Interviewer: What surface does the binder cover on this target, a DUF6907 domain-containing protein from Streptomyces albidoflavus?

Designer: It covers several strands, the neighbouring loops and a little helix, where acidic side chains mix with exposed aromatic ones. Both the complexes and the binding outcomes here are computed, not measured.

Interviewer: The target sequence is: MSERIVRIRTVDHGTIETPCPGWCTEDHENDPFPTYRVDIDHKGPDTSIPVPTSSGPRTLLTTTLTRRPFTELATGTGTFVNVEIDGDWYPMGPAGLDAMAAGLVEAAVALRRTARHLAALQARERRR

The starting antibody Fv is: VH: QVQLQQSAAELARPGASVKMSCKASGYTFTFYYMHWIKQRPGQGLEWIGYIRPASGVTEYNQKFRDKTTLTADKSSSTAYMQLSSLTSEDSAVYYCARQKYSYRSSFYWGQGTLVTVSA VL: QAVVTQESALTTSPGETVTLTCRSSTGAVKNGKGVNWVQEKPDHLFTGLIGGRFRLRPGVPARFSGSLIGDKAALTITGAQTEDEAIYFCALGYKVHWVFGGGTKLTVL

Structure prediction before any mutation:
């Protein structure tokens, strides 16, 4: 168990002590912006998945381990992954992440097919 | 796709009240603050306040506490702002904007609702 | 009552690096959690650029970045482009309240 106890300032319950998971990178004790107790979250490091474009690399999605120990929301108080796509956050468990990964694999296959088809069309244009 | 669709422009007389809406779609309404922001012509932005749709808890800029009432309807994913006792100073464009609870997200803005108060 | 101060106007040229600043009347801006940057283009088109901890919103060009410079928050555009001509607002958080700066009009000539 690599959890440590941290002190977190809240706007509605004063300063509270709560376990902080070892994967959490938040500096809870030096945060100048207190929040509601129900909004306390523990966050791991961001993992961003880039894609290259003609205008440079763009972030396709970002994943972050997340736990909200006092939340009243339907996500519950356990650990999950927040996936950010285009500014939105989607809480997901392992099955959801596996399904997303399968979709990305299928997208990669489709892009490779499109690339081969385009190469054939371009070659044909050069022979005309 | 995330959308914040705000209600149509309002034309009102001094002393009246107006209630505008902000319909959210494409995301989980209760996971985000809904902020309201005022922009008068030729002036900057003023933060009015927010509502937490999950609980109905509100926070107001003190300047607007006696002027505004923020509500939310979870079943329709719609936030509302009511302006009371209208004066010419209330003529502005009013925006709703969502934000994740933990200060980590940027604001996502609605298209605005124009309120015009004239005698 | 807190006041958030920005340059009223700045002029730059395509390809140049420009930095906009955001100052709090109550003291130094200590970290990026309470800092947001917003772009306004004509017809009241507001686009969030940078959220807390200077996270760039997906889809926003990588030439935009947020930072702390001295006691202020900063928005830097590295290699400004003509389409970056806009009004840029910062918003600073004070506990659960927010205060917007007056906005910086950026002209790209």
């Amino acid at each position: 168990m690599s959890e440590r106890i941290v002190r977190i300032r809240t706007v509605d319950h004063g300063t509270i002590e709560t376990p902080c998971p070892g994967w959490c990178t938040e500096d809870h004790e030096n945060d100048p912006f207190p929040t509601y107790r129900v909004d306390i979250d523990h966050k791991g490091p961001d993992t961003s998945i880039p894609v290259p474009t003609s205008s440079g690399p763009r972030t396709l999605l970002t994943t972050t381990l997340t736990r909200r120990p006092f939340t009243e929301l339907a996500t519950g108080t356990g650990t999950f992954v927040n996936v950010e796509i285009d500014g939105d956050w989607y809480p997901m468990g392992p099955a959801g992440l596996d399904a997303m990964a399968a979709g990305l694999v299928e997208a990669a296959v489709a892009l490779r097919r499109t690339a081969r088809h385009l190469a054939a069309l371009q070659a044909r244009e050069r022979r005309r | 796709q995330v959308q914040l669709q705000q209600s149509a422009a309002e034309l009102a007389r001094p002393g009246a009240s107006v209630k505008m809406s902000c319909k959210a779609s494409g995301y989980t309404f209760t996971f985000y603050y809904m902020h309201w922001i005022k922009q008068r012509p030729g002036q900057g932005l003023e933060w009015i306040g927010y509502i937490r749709p999950a609980s109905g808890v509100t926070e107001y800029n003190q300047k607007f506490r006696d002027k505004t009432t923020l509500t939310a309807d979870k079943s329709s994913s719609t936030a509302y702002m009511q302006l009371s006792s209208l004066t010419s100073e209330d003529s502005a464009v009013y925006y709703c904007a969502r934000q994740k609870y933990s200060y980590r997200s940027s604001f996502y803005w609605g298209q605005g609702t124009l309120v015009t108060v004239s005698a | 009552q807190a006041v958030v101060t920005q340059e009223s106007a700045l002029t730059t040229s395509p390809g140049e690096t420009v930095t906009l600043t955001c100052r709090s009347s109550t003291g130094a801006v200590k970290n990026g959690k309470g800092v947001n940057w917003v772009q306004e283009k004509p017809d009241h088109l507001f686009t969030g650029l940078i959220g807390g901890r200077f996270r760039l919103r997906p889809g926003v060009p990588a030439r935009f970045s947020g930072s702390l410079i001295g006691d202020k928050a900063a928005l830097t555009i590295t290699g400004a482009q003509t389409e970056d001509e806009a009004i840029y607002f910062c918003a600073l958080g004070y506990k659960v309240h927010w205060v917007f700066g007056g906005g910086t009009k950026l002209t790209v000539l």

Numbering runs sequentially along each chain. Binder residues are marked VH or VL, and the rest are the target's. What does the swap VH K100->Y, in CDR-H3, do?

Designer: It is predicted to improve binding greatly. The lysine rests against W89 but puts its positive charge near R68. Tyrosine keeps the W89 contact and both touches and hydrogen-bonds to R68 and N82. Trading repulsion for a fitting polar ring probably explains the gain. This variant becomes the baseline.

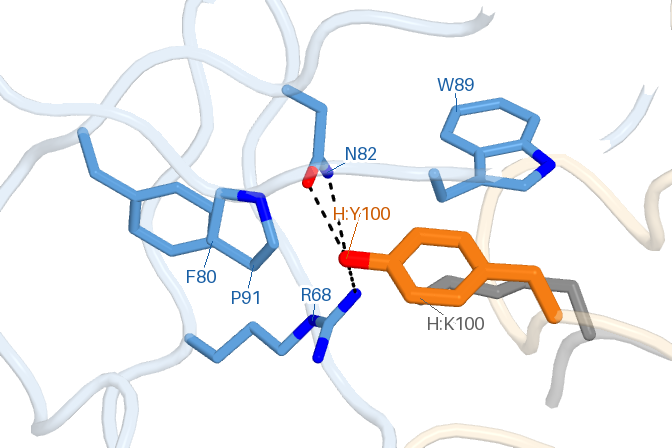
VH K100->Y near R68, N82 and W89, with the old side chain gray, the new one orange and target residues blue. Here and below, any dashes link polar atoms that lie close in one sampled model; a bond that most other predictions lack is treated as absent in the text.

Interviewer: What about VH F31->V in CDR-H1, VH R104->I in CDR-H3 and VL R55->V in CDR-L2 together?

Designer: They are predicted to impair binding severely, so the baseline stays. In it, VH F31 lies against L73, T75 and P91, VH R104 touches F33, and VL R55 forms salt bridges with D46 and E84. Smaller, uncharged side chains might forfeit much of that, but the variant has no reliable pose, and no swap can be singled out.

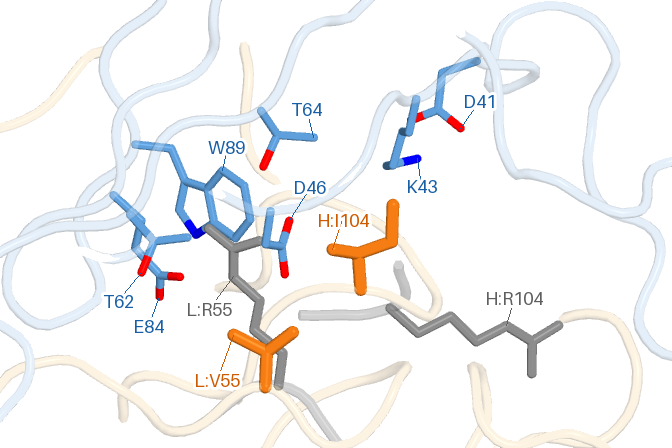
VL R55->V and VH R104->I, laid onto the baseline's pose, near K43, D46, E84 and W89.

Interviewer: And VH Y100->H with VL R53->T in CDR-L2 and VL G93->I in CDR-L3?

Designer: That combination is predicted to impair binding and is dropped. Histidine still touches W89 but loses the bonds to R68 and N82, perhaps because it is shorter. VL T53 gives up a salt bridge with E26, and VL I93 finds no lasting contact where glycine grazed F33. The pose also shifts, further blurring the cause.

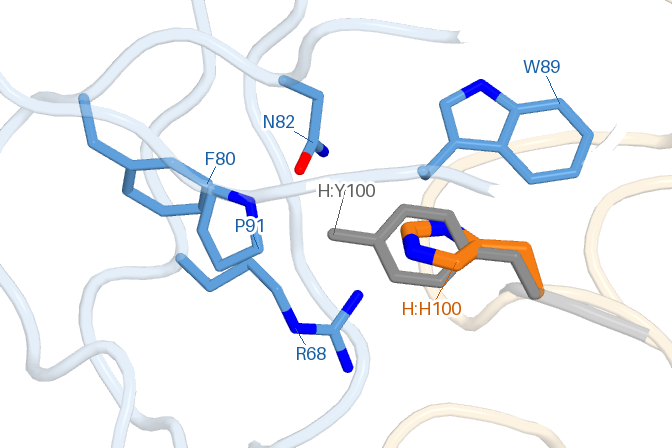
VH Y100->H beside R68, N82 and W89.

Interviewer: How does VH Y101->R, in CDR-H3, fare alone?

Designer: Predicted binding is essentially unchanged. Tyrosine lies against D39, R68 and L73. Arginine keeps L73, forms salt bridges with D39 and E72, and bonds to R68 through its own backbone. Meanwhile VH Y103 loses its hold on E26, which may offset those gains. The baseline stands.

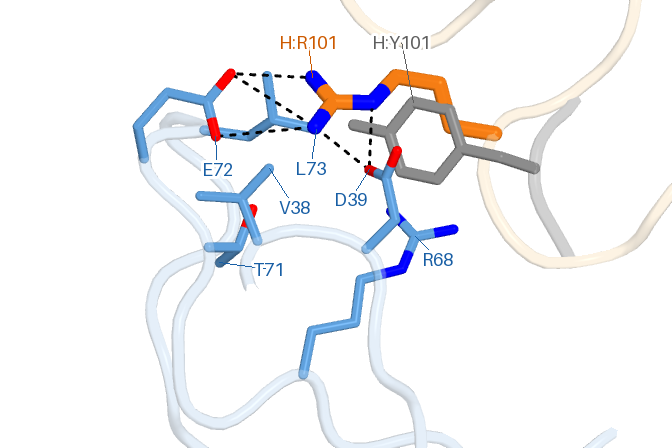
VH Y101->R among D39, R68, E72 and L73.

Interviewer: Suppose VH Y33->L in CDR-H1 comes with VH Y101->T and VH Y103->R in CDR-H3?

Designer: The prediction is about level with the baseline, which is retained. Leucine loses the tyrosine's hydrogen bond to D39. Threonine bonds to R68 but leaves D39 and L73. Arginine trades E26 and K43 for contact with F33 and a bond to the P34 backbone. Gains and losses may cancel.

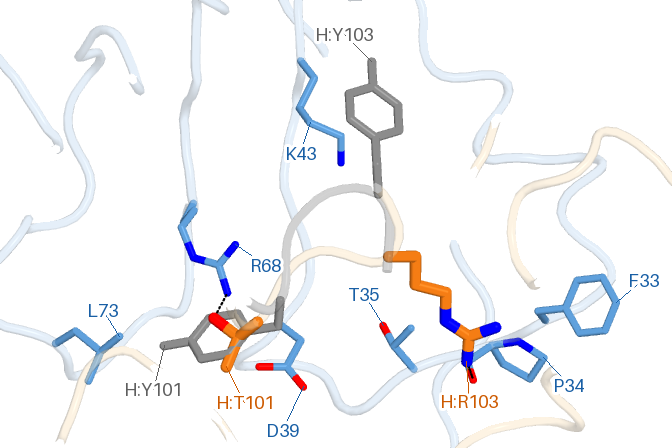
VH Y103->R and VH Y101->T near F33, P34, D39 and R68.

Interviewer: What happens with just VH Y103->K?

Designer: This swap is predicted to improve binding. Tyrosine bonds to E26 and touches K43, whereas lysine forms a salt bridge with D31, lies along F33 and bonds to its backbone. The arginine in the previous variant makes no such bridge, so reaching D31 may matter more than charge alone. VH K103 joins the baseline.

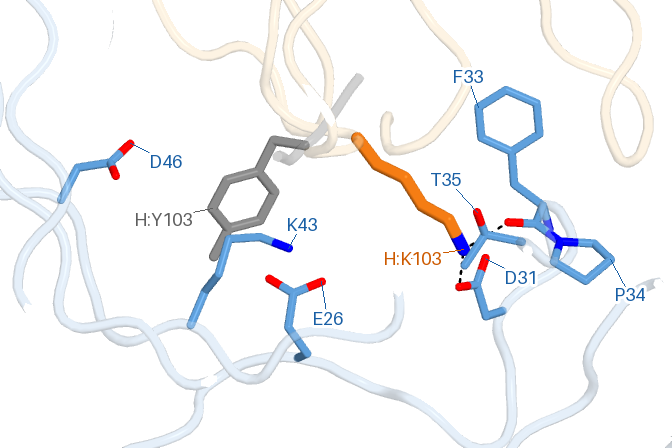
VH Y103->K near E26, D31, F33 and K43.

Interviewer: How about the VH swaps Y32->V in CDR-H1, Y50->F in CDR-H2 and Y101->W?

Designer: Together they are predicted to impair binding, and none is kept. Valine loses both the tyrosine's contact with W89 and its bond to that residue's backbone. Phenylalanine still touches Y36 but has no hydroxyl to bond with it. Tryptophan keeps D39 and L73 while the backbone bond to R68 disappears. The lost hydrogen bonds plausibly share the blame.

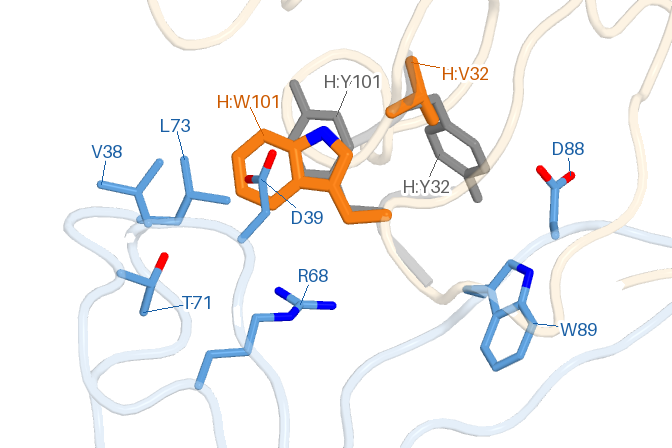
VH Y101->W and VH Y32->V near D39, R68, L73 and W89.

Interviewer: What comes of VH V57->P in CDR-H2, VL R53->T, and VL K95->G in CDR-L3?

Designer: Binding is predicted to improve, and all three enter the baseline. Proline meets Y36 as valine did. Threonine drops the links to T25 and E26, and glycine only brushes F33 and P34, where lysine rested on P34. Elsewhere, VH R52 gains contact with V38 and VH S55 bonds to E72. The swapped residues' own contacts don't explain the gain. Since VL R53->T also appears in a weaker variant, it earns no individual credit.

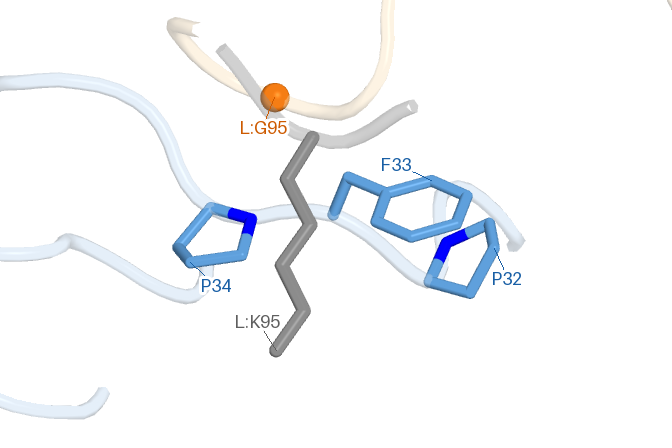
VL K95->G beside P32, F33 and P34.

Interviewer: And VL R55->H on its own?

Designer: It is predicted to impair binding sharply and is discarded. Arginine forms salt bridges with D46 and E84, bonds to T64 and lies against T62 and W89. Histidine still touches T62 and W89 and even hydrogen-bonds to both acids, but the salt bridges and T64 bond vanish. A short, mostly neutral ring seems a poor substitute for a long cation here.

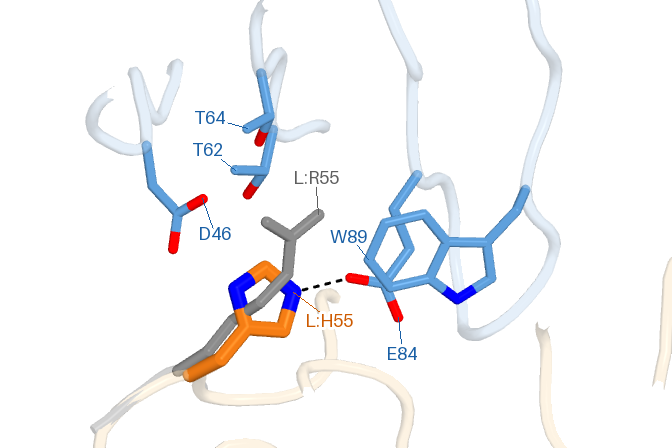
VL R55->H among D46, T62, T64, E84 and W89.

Interviewer: Where does VH Y32->V lead with VH S105->K in CDR-H3 and VL V96->Y in CDR-L3?

Designer: To a large predicted loss of binding, so the baseline holds. VH V32 again lets go of W89, while lysine touches W89 as serine did. VL Y96 adds hydrogen bonds to T35, D39 and the Y36 backbone but leaves V11, and VH R52 loses its close fit with V38 and D39. Both variants containing VH V32 fare worse, though neither isolates it.

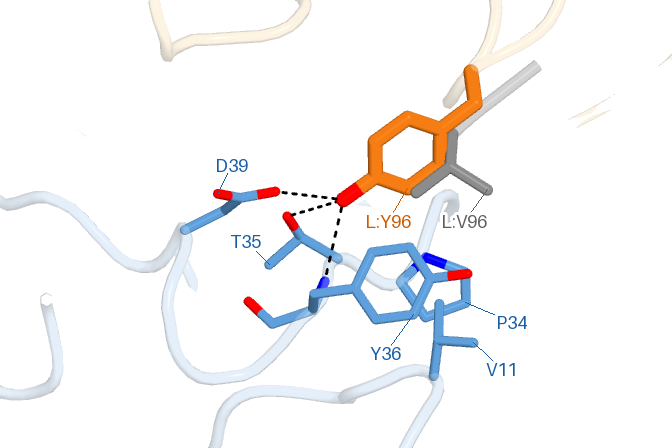
VL V96->Y near V11, T35, Y36 and D39.

Interviewer: What about VH T30->S in CDR-H1, VH Y50->R, and VH R98->S in CDR-H3?

Designer: This variant is predicted to impair binding heavily and is set aside. VH position 30 skims L73 either way. VH R50 gains a salt bridge with D39, where tyrosine only grazed Y36. But VH S98 loses the salt bridge with D88 and the bond to the G87 backbone. That loss is a likely contributor, though VH R50 may also unsettle its neighbours.

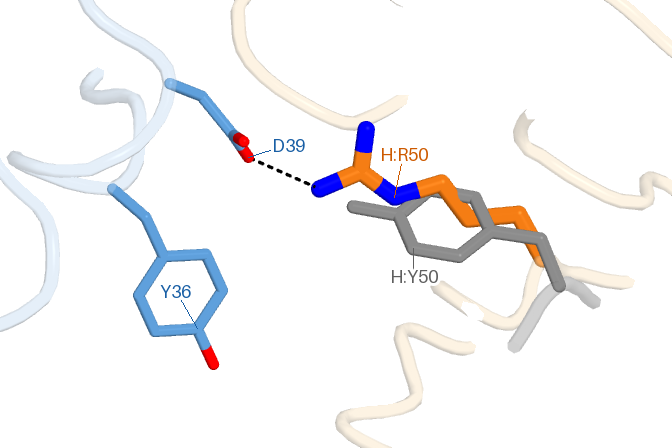
VH Y50->R beside Y36 and D39.

Interviewer: How does the single swap VH R52->H, in CDR-H2, turn out?

Designer: It is predicted to impair binding. Arginine lies against V38 and D39 and forms salt bridges with D39 and E72. Histidine hardly reaches V38 or D39 and makes neither bridge, suggesting that length and charge both count. The baseline keeps its arginine.

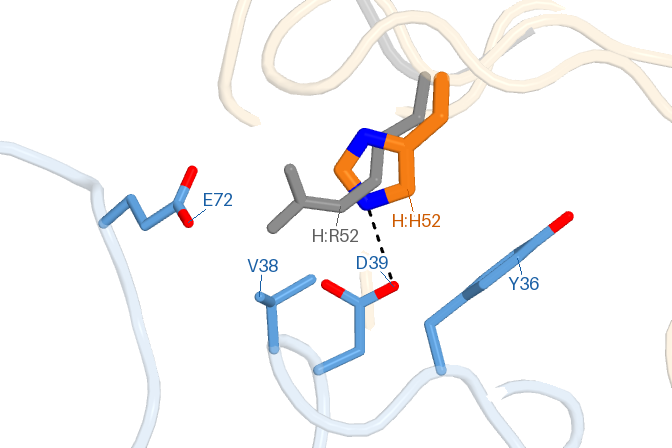
VH R52->H near V38, D39 and E72.

Interviewer: And VL R55->E?

Designer: Reversing that charge is predicted to impair binding drastically, so it is not adopted. Glutamate puts negative charge next to D46 and E84, replacing the arginine's salt bridges with likely repulsion. VH contacts with W89, V38 and R68 are lost too. As with histidine, the result points to a need for positive charge here.

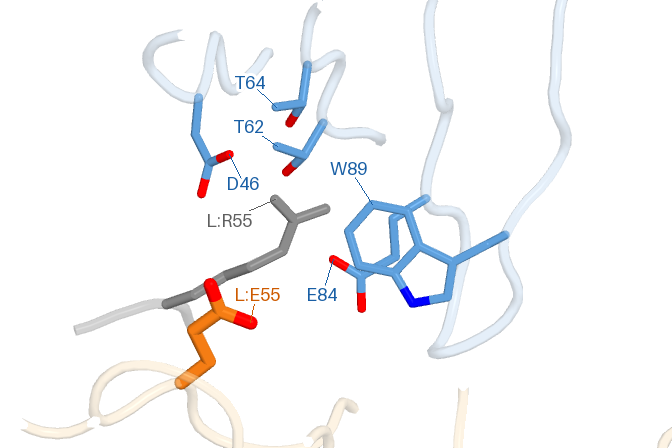
VL R55->E near D46, E84 and W89.

Interviewer: What does VH Y33->H do?

Designer: The model predicts much weaker binding, leaving the baseline unchanged. Tyrosine touches and hydrogen-bonds to D39, which histidine scarcely reaches, and VH Y32 and VH R52 also lose contacts. Yet the variant containing VH L33 lacks that bond and holds level. It has other swaps and an earlier baseline, so the tyrosine's value may depend on its surroundings.

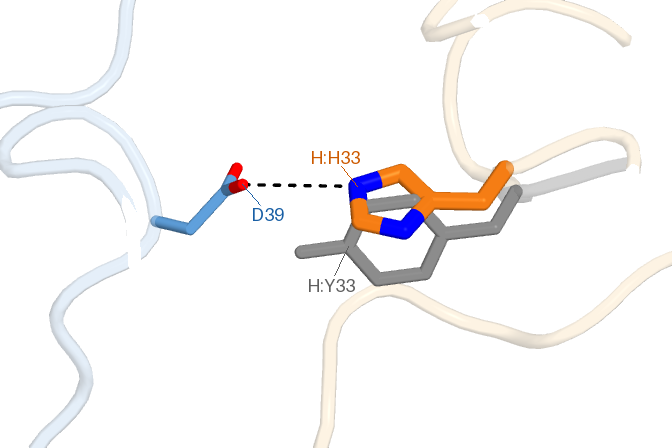
VH Y33->H beside D39.

Interviewer: Which design is best overall?

Designer: The one carrying VH V57->P, VH K100->Y, VH Y103->K, VL R53->T and VL K95->G. It is predicted to bind far better than the start, with a confidently modelled interface.

Its sequence is: VH: QVQLQQSAAELARPGASVKMSCKASGYTFTFYYMHWIKQRPGQGLEWIGYIRPASGPTEYNQKFRDKTTLTADKSSSTAYMQLSSLTSEDSAVYYCARQYYSKRSSFYWGQGTLVTVSA VL: QAVVTQESALTTSPGETVTLTCRSSTGAVKNGKGVNWVQEKPDHLFTGLIGGTFRLRPGVPARFSGSLIGDKAALTITGAQTEDEAIYFCALGYGVHWVFGGGTKLTVL

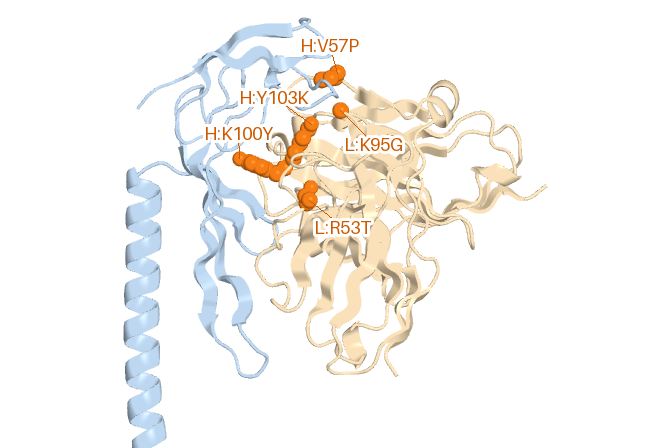
The whole final complex, with the target pale blue, the binder pale orange and side chains that differ from the start as orange spheres.

Interviewer: So what does this target want from a binder?

Designer: The predictions favor long, positive side chains at specific acidic sites: VL R55 at D46 and E84, VH R52 at D39 and E72, and VH K103 at D31. VH R98 at D88 probably belongs with them, though it is never changed alone.

They also favor tyrosines that combine ring contact with hydrogen bonding: VH Y100 at R68, N82 and W89, VH Y33 at D39 in this design and, less certainly, VH Y32 at W89. VH position 101 is more tolerant, accepting tyrosine or arginine.

They disfavor lysine at VH position 100 beside R68, an acid facing D46 and E84, and histidine in place of the key arginines or tyrosines. An added salt bridge is no guarantee of better predicted binding, especially when established contacts are lost along the way.